Biochemist: The target is an IrrE N-terminal-like domain-containing protein from Pseudomonadaceae: MTTPNEANHYDMRGHRVPAMSPSEIDFIAGRICKIFKLSRQSFSVQKIGTFINDLEENGIFIDCIDNDEWMMEDIARAMVDPQKGFIYMPEWMYEKLNRSDPEAVRIFLHELGHIFLCHRAMLHFSDTKGVLEEDSEWQADEFADSIIRKLKLRAPGAQLELKYF

The starting nanobody, numbered sequentially along its chain, is: EVQLVESGGGLVQTGDSLRLSCAASGSSSPGALPAWFRQAPGKQRELVARVFREILPLYADFAKVRFTISRDTAKQTVYLQMSSLRPEDTAVYYCAVFSYGSEYWGQGTQVTVSS

A model of the two together, with the target as the first chain:
Amino acid sequence: MTTPNEANHYDMRGHRVPAMSPSEIDFIAGRICKIFKLSRQSFSVQKIGTFINDLEENGIFIDCIDNDEWMMEDIARAMVDPQKGFIYMPEWMYEKLNRSDPEAVRIFLHELGHIFLCHRAMLHFSDTKGVLEEDSEWQADEFADSIIRKLKLRAPGAQLELKYF
Amino acid sequence: EVQLVESGGGLVQTGDSLRLSCAASGSSSPGALPAWFRQAPGKQRELVARVFREILPLYADFAKVRFTISRDTAKQTVYLQMSSLRPEDTAVYYCAVFSYGSEYWGQGTQVTVSS
């Protein structure tokens, strides 16, 4: 006897959107890499600014918010208006992005995923039950991870550093 | 700095086709391409289509099969070709350009699809 209750419930992290398979997302990610001529070097400290400028020429902007004015620090490290193509982040996050920090790069690619997958702005949390592939946050994660895989970027937490706690 | 003028709207019947145009002026550089948005009565304004790098069209799900965005660079004009129109496509259609710190919107063109 199947236990449908264990298989039925996926709590949506984001807005419910039309389902996209991992292969559909991977195809779009691959097209973005080709169109912007992205390589691992594109995300280096030396070249990340060039990629950001290319995005601006295509109507995608990072709006850097003063650290004191960022009112979402407990909830989000970046936000996006995907239909207008604006990514919002606090100054400290933008600084990490410009230093090619792996976590900042992944967060940035996640927000780009919302734009390139044509998601709509998050206006409120919905108590909508659905499946994983209908979750806009999962789709944006899959987009980011697809680019990271394709370009062999450093994964968050993979960099070895000395820890002083 | 950028002026956008939409044209081509009107009253059509279900199943008809219609081509919208967005003419851009007042800019000395090519800049970002205009995107198409629409707003139906009582609804939020929603993205219909945009083009990245002149070769990657992105469409909202309702538009993927039936609508095509294209550009005439010489005329600084972006088009939205709409096919197989349905009553739910009835809306004011806007073109828009987003620049750092600025948004530019046209006044909109009404599309009405009767059954």

Structural biologist: Every structure and binding effect we discuss is computed, not measured.

Biochemist: What does F98E do in the binder's CDR3?

Structural biologist: Phe98 rests against the target's Lys84 and Phe86. With glutamate, the design is predicted to bind far worse, so the starting sequence remains the incumbent. No reliable pose emerges, but putting a charge in place of a packed ring probably sacrifices nonpolar contact.

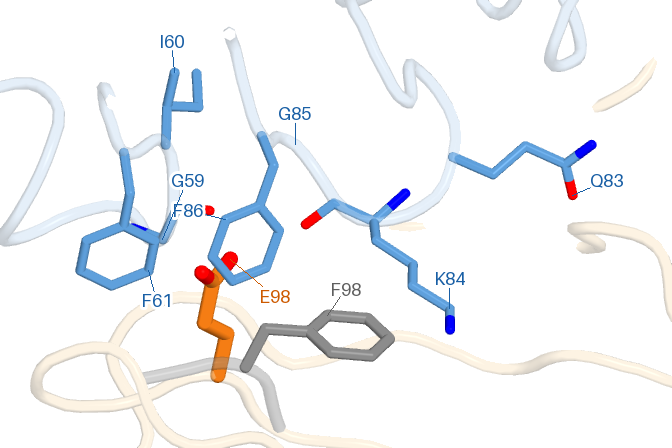
F98E is overlaid on the earlier pose, with the old side chain gray, the new one orange, and target residues including Lys84 and Phe86 blue. Here and below, any dashes link polar atoms that lie close in one sampled model; the description keeps to bonds found in a majority of the models.

Biochemist: And the shorter acid, F98D?

Structural biologist: It replaces the same ring beside target Lys84 and Phe86, and gives a much poorer predicted binder. The placement is uncertain. Aspartate could in principle pair with the lysine, but that apparently cannot make up for the ring.

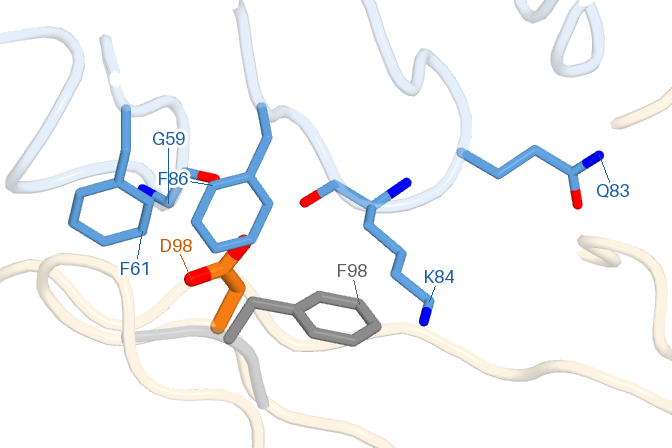
F98D is superimposed on the earlier pose near target Lys84 and Phe86.

Biochemist: What about R50F, in CDR2?

Structural biologist: Arg50 hydrogen-bonds to the backbone of target Gln83. The swap is predicted to destabilize the complex greatly. There is no dependable model of the new contacts, though phenylalanine cannot donate that bond, which may explain the loss.

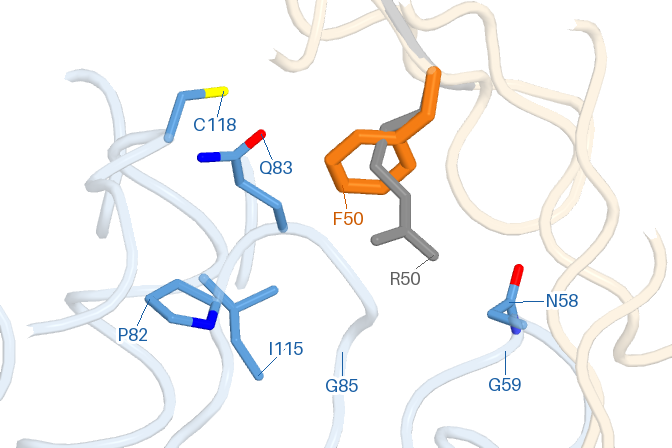
R50F is laid onto the earlier pose beside target Gly59 and Gln83.

Biochemist: How does L58F fare in the same loop?

Structural biologist: Leu58 lies against the target's Phe116 and Cys118. This design is predicted to bind much worse than the incumbent. Its pose is unresolved, so I can only suggest that a rigid ring fits this patch less well than leucine.

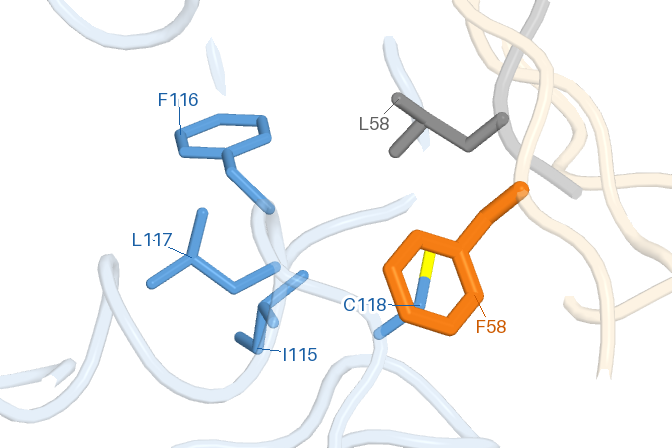
L58F is shown with target Phe116 and Cys118.

Biochemist: What happens with a positive charge at binder position 98, F98R?

Structural biologist: Arginine takes over from the ring touching target Lys84 and Phe86, and the result is a far poorer predicted binder. It cannot be placed with confidence. Repulsion from the lysine is possible, but the acids also do badly, so losing the phenyl group is the simpler explanation.

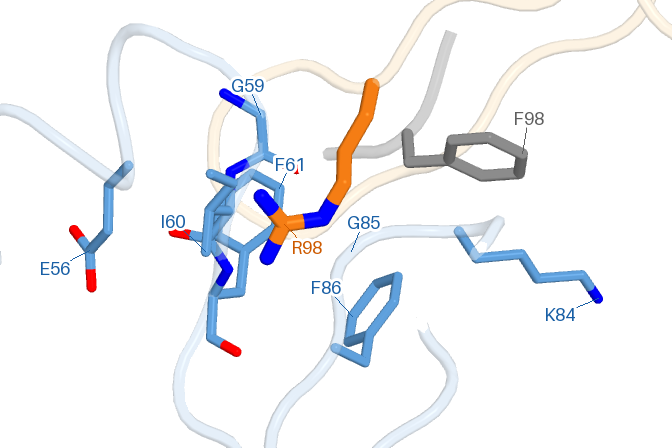
F98R is overlaid on the earlier pose among target Glu56, Lys84 and Phe86.

Biochemist: And F98Y?

Structural biologist: That adds just a hydroxyl to the ring contacting target Lys84 and Phe86. The design is predicted to bind far worse. Without a trustworthy pose the cause is a guess, but the site may lack room or a partner for a polar tip.

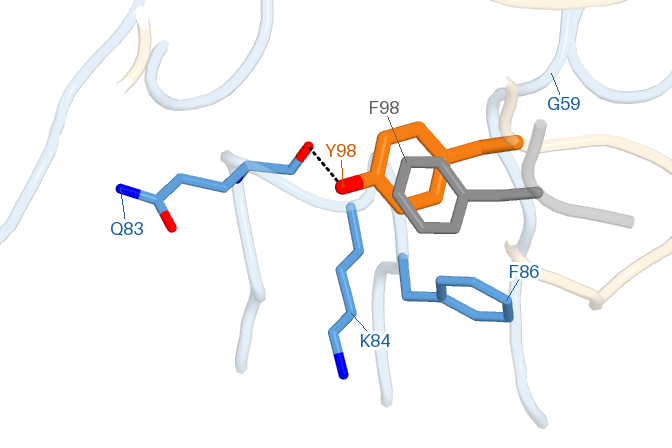
F98Y appears beside target Gln83, Lys84 and Phe86.

Biochemist: What about a small side chain, F98A?

Structural biologist: Only a methyl remains of the side chain that meets target Lys84 and Phe86. This is predicted to destabilize the complex severely, and no clear binding mode emerges. Alanine brings neither charge nor bulk, which suggests that the ring's packing itself matters.

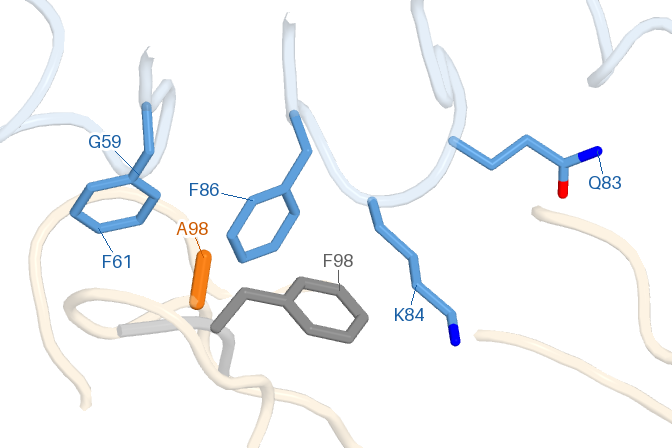
F98A is set onto the earlier pose near target Lys84 and Phe86.

Biochemist: How does R50L compare with the incumbent?

Structural biologist: It removes the arginine that bonds to the target's Gln83 backbone, and makes a much poorer predicted binder. The geometry is again uncertain. With both aromatic and aliphatic replacements losing out, I infer that this position needs arginine's reach and hydrogen bonding.

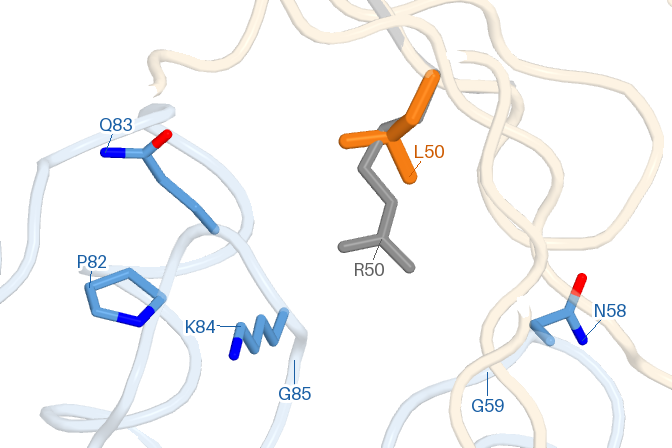
R50L is superimposed on the earlier pose by target Gly59 and Gln83.

Biochemist: What does F52W do in CDR2?

Structural biologist: Phe52 sits against the target's Asn58, Ile60 and Phe116. With tryptophan the design is predicted to bind worse, so we keep the starting sequence. The new contacts cannot be read reliably, but the larger ring may crowd this spot.

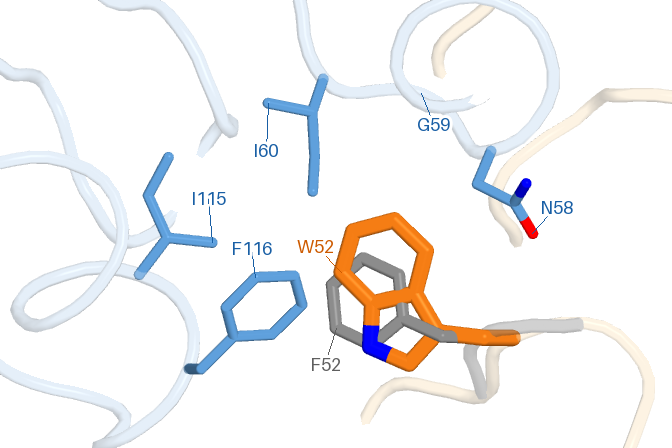
F52W is laid onto the earlier pose among target Asn58, Ile60 and Phe116.

Biochemist: And G31E, in CDR1?

Structural biologist: Gly31 only grazes target Glu57. This design is a far better predicted binder and becomes the incumbent. Glu31 likewise makes only marginal contact with Glu57, while elsewhere binder Arg53 gains packing against target Asn58. Those contacts hardly explain so large a change. Replacing a flexible glycine might steady the loop, but that is conjecture.

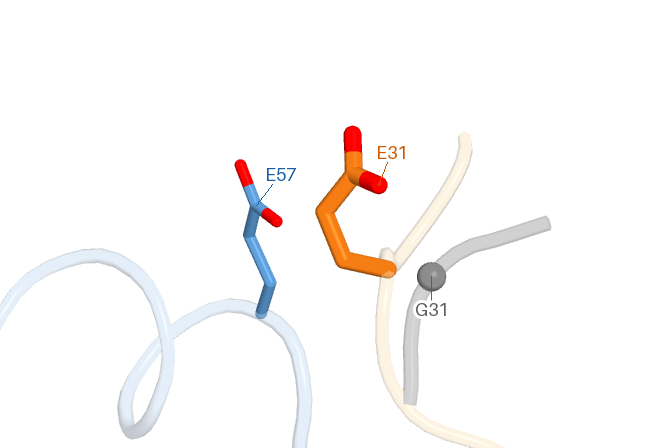
G31E is shown next to target Glu57.

Biochemist: With Glu31 in place, what does R53L do?

Structural biologist: Arg53, in CDR2, touches the target's Ile35, Phe36 and Asn58, forms a salt bridge with Asp54, and hydrogen-bonds through its own backbone to Asn58. The swap is predicted to destabilize the complex and is dropped. Leucine still meets Ile35 and Asn58 but loses Phe36 and both polar links, which probably accounts for the cost.

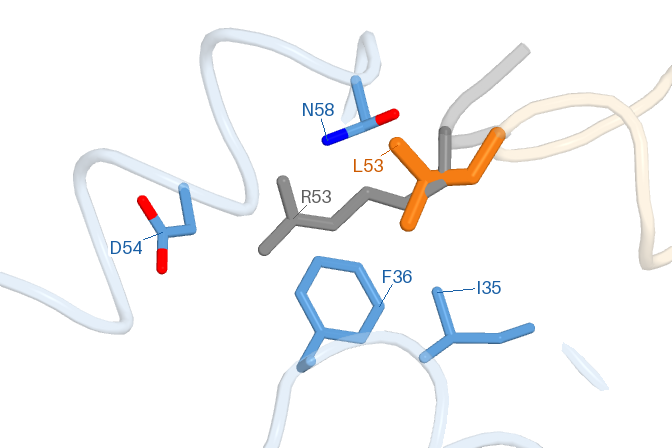
R53L appears with target Ile35, Phe36, Asp54 and Asn58.

Biochemist: What about L58M?

Structural biologist: It replaces the branched leucine on target Phe116 and Cys118 with a flexible chain. The design is predicted to bind far worse than the incumbent. Methionine keeps both neighbours, but binder Arg50 loses a hydrogen bond to the target's Gly59 backbone, and binder Arg53 no longer packs against target Phe36 and Asn58. Leucine's shape may help seat the whole loop.

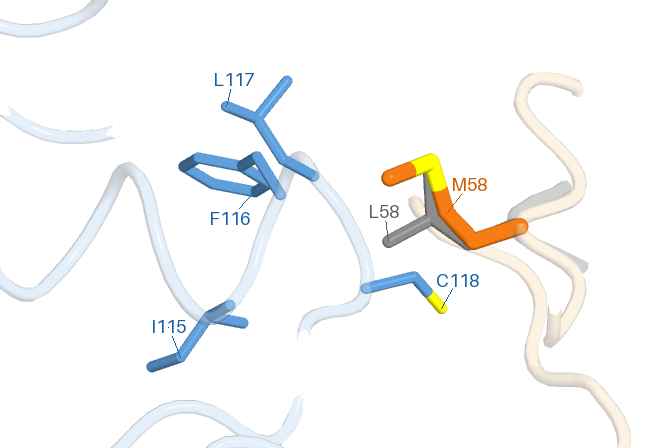
L58M is drawn beside target Phe116 and Cys118.

Biochemist: How does R53K fare?

Structural biologist: The arginine pairs with target Asp54 and contacts Ile35, Phe36 and Asn58. Lysine is predicted to stabilize the complex, making G31E+R53K the incumbent. It preserves that packing, the salt bridge and the backbone hydrogen bond to Asn58, and also nestles against Asp54. Given the leucine result, the charge seems to matter, and lysine's smaller tip may fit more closely.

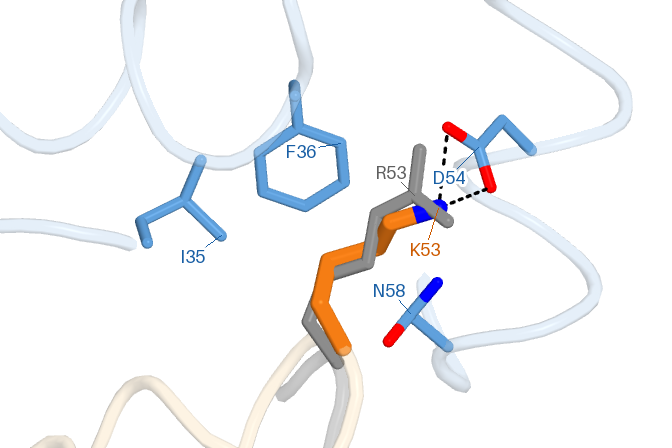
R53K is shown among target Ile35, Phe36, Asp54 and Asn58.

Biochemist: What does Y100K do in CDR3?

Structural biologist: Tyr100 leans on the target's Phe61 and Ile62, and hydrogen-bonds to Glu56 and the Ile62 backbone. The lysine design is a poorer predicted binder and is set aside. Lys100 forms a salt bridge with Glu56 and retains Phe61, but gives up both links to Ile62. Elsewhere, binder Phe52 picks up target Ile115, while binder Leu58 loses target Cys118. An ion pair apparently cannot replace tyrosine's combination of packing and hydrogen bonding.

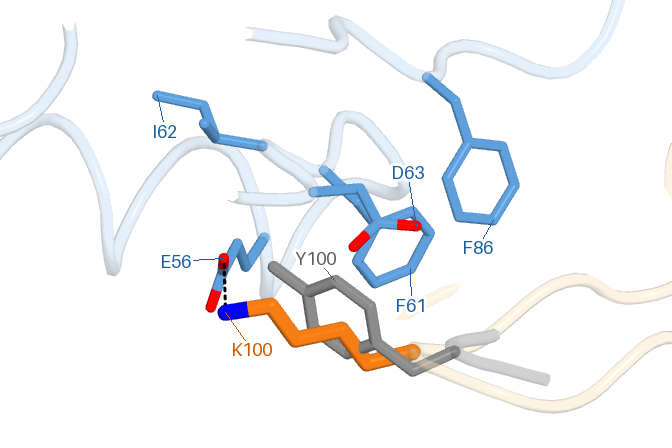
Y100K appears near target Glu56, Phe61 and Ile62.

Biochemist: And P57Y, in CDR2?

Structural biologist: Pro57 just brushes target Arg31. With tyrosine the design is predicted to bind worse, so proline stays. Tyr57 finds no lasting partner on the target, although binder Leu56 gains contact with target Ile32 and Phe116. The contacts do not explain the decline; perhaps proline's constrained backbone helps shape the loop.

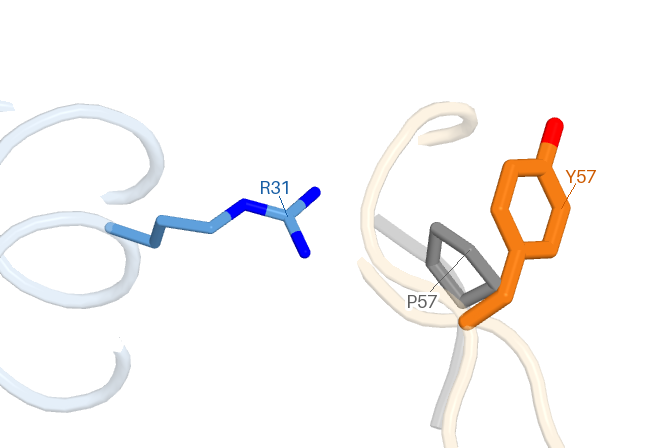
P57Y is drawn with target Arg31.

Biochemist: What does L58F do on the G31E+R53K background?

Structural biologist: Leu58 still rests on target Phe116 and Cys118. The swap is predicted to destabilize the complex greatly, leaving the incumbent unchanged. Here the ring keeps both contacts and also reaches target Ile32. As with methionine, touching the same residues seems insufficient without leucine's particular shape.

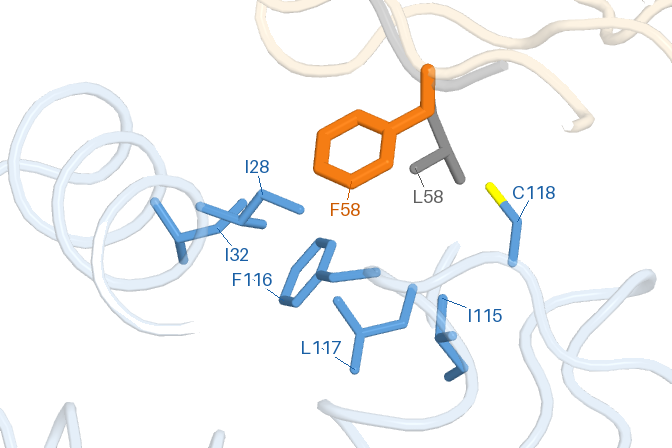
L58F is shown with target Ile32, Phe116 and Cys118.

Biochemist: What about F52I?

Structural biologist: In the incumbent, Phe52 contacts the target's Phe36, Ile60 and Phe116. The isoleucine design is predicted to bind better and takes over. Ile52 holds on to Phe36 and Phe116 while letting go of Ile60. The contacts alone do not explain the gain, but tryptophan goes the other way on the starting background, so a compact hydrophobic side chain may sit more comfortably here.

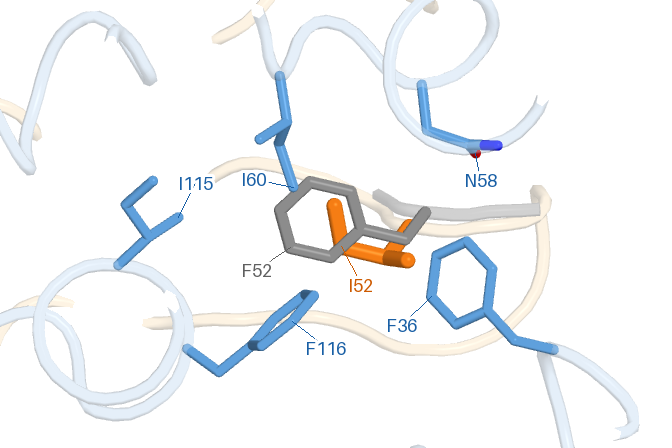
F52I appears among target Phe36, Ile60 and Phe116.

Biochemist: Which design comes out best overall?

Structural biologist: G31E+F52I+R53K, which is predicted to bind far better than the start and has a confidently modelled interface. Its sequence is: EVQLVESGGGLVQTGDSLRLSCAASGSSSPEALPAWFRQAPGKQRELVARVIKEILPLYADFAKVRFTISRDTAKQTVYLQMSSLRPEDTAVYYCAVFSYGSEYWGQGTQVTVSS

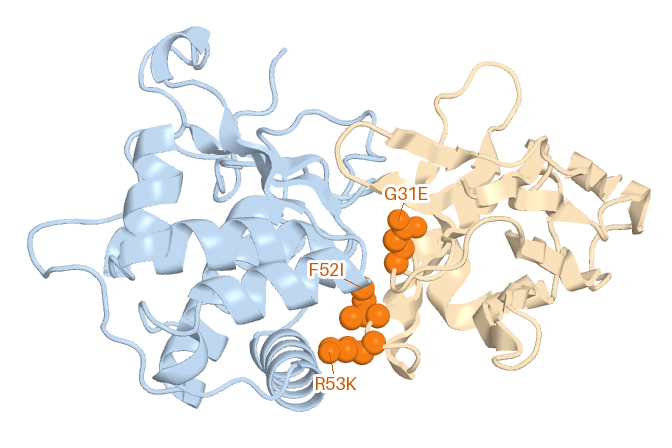
The whole final complex is shown with the target pale blue, the binder pale orange, and the side chains changed by G31E+F52I+R53K as orange spheres.

Biochemist: So what does this target want from a binder?

Structural biologist: The predictions favor closely fitted hydrophobic side chains alongside a few specific polar links. In CDR3, they favor Phe98 against target Lys84 and Phe86, and Tyr100 for packing and hydrogen bonding around target Glu56, Phe61 and Ile62.

In CDR2, they favor Arg50 bonding to the target's Gln83 backbone, and a positive residue at 53, preferably lysine, facing target Asp54. The patch around target Phe116 suits compact, branched side chains, namely the binder's Ile52 and Leu58. Binder Glu31 and Pro57 are also preferred despite scant contact, possibly for loop shape.

The final model also has binder Phe37 and Leu47 against target Gln83, and binder Glu103 paired with target Lys84, though no swap tests them.

The predictions argue against replacing binder Phe98, even with tyrosine, putting hydrophobic residues at 50 or 53, enlarging 52, using phenylalanine or methionine at 58, or trading Tyr100 for lysine. An added contact does not by itself make a better predicted binder.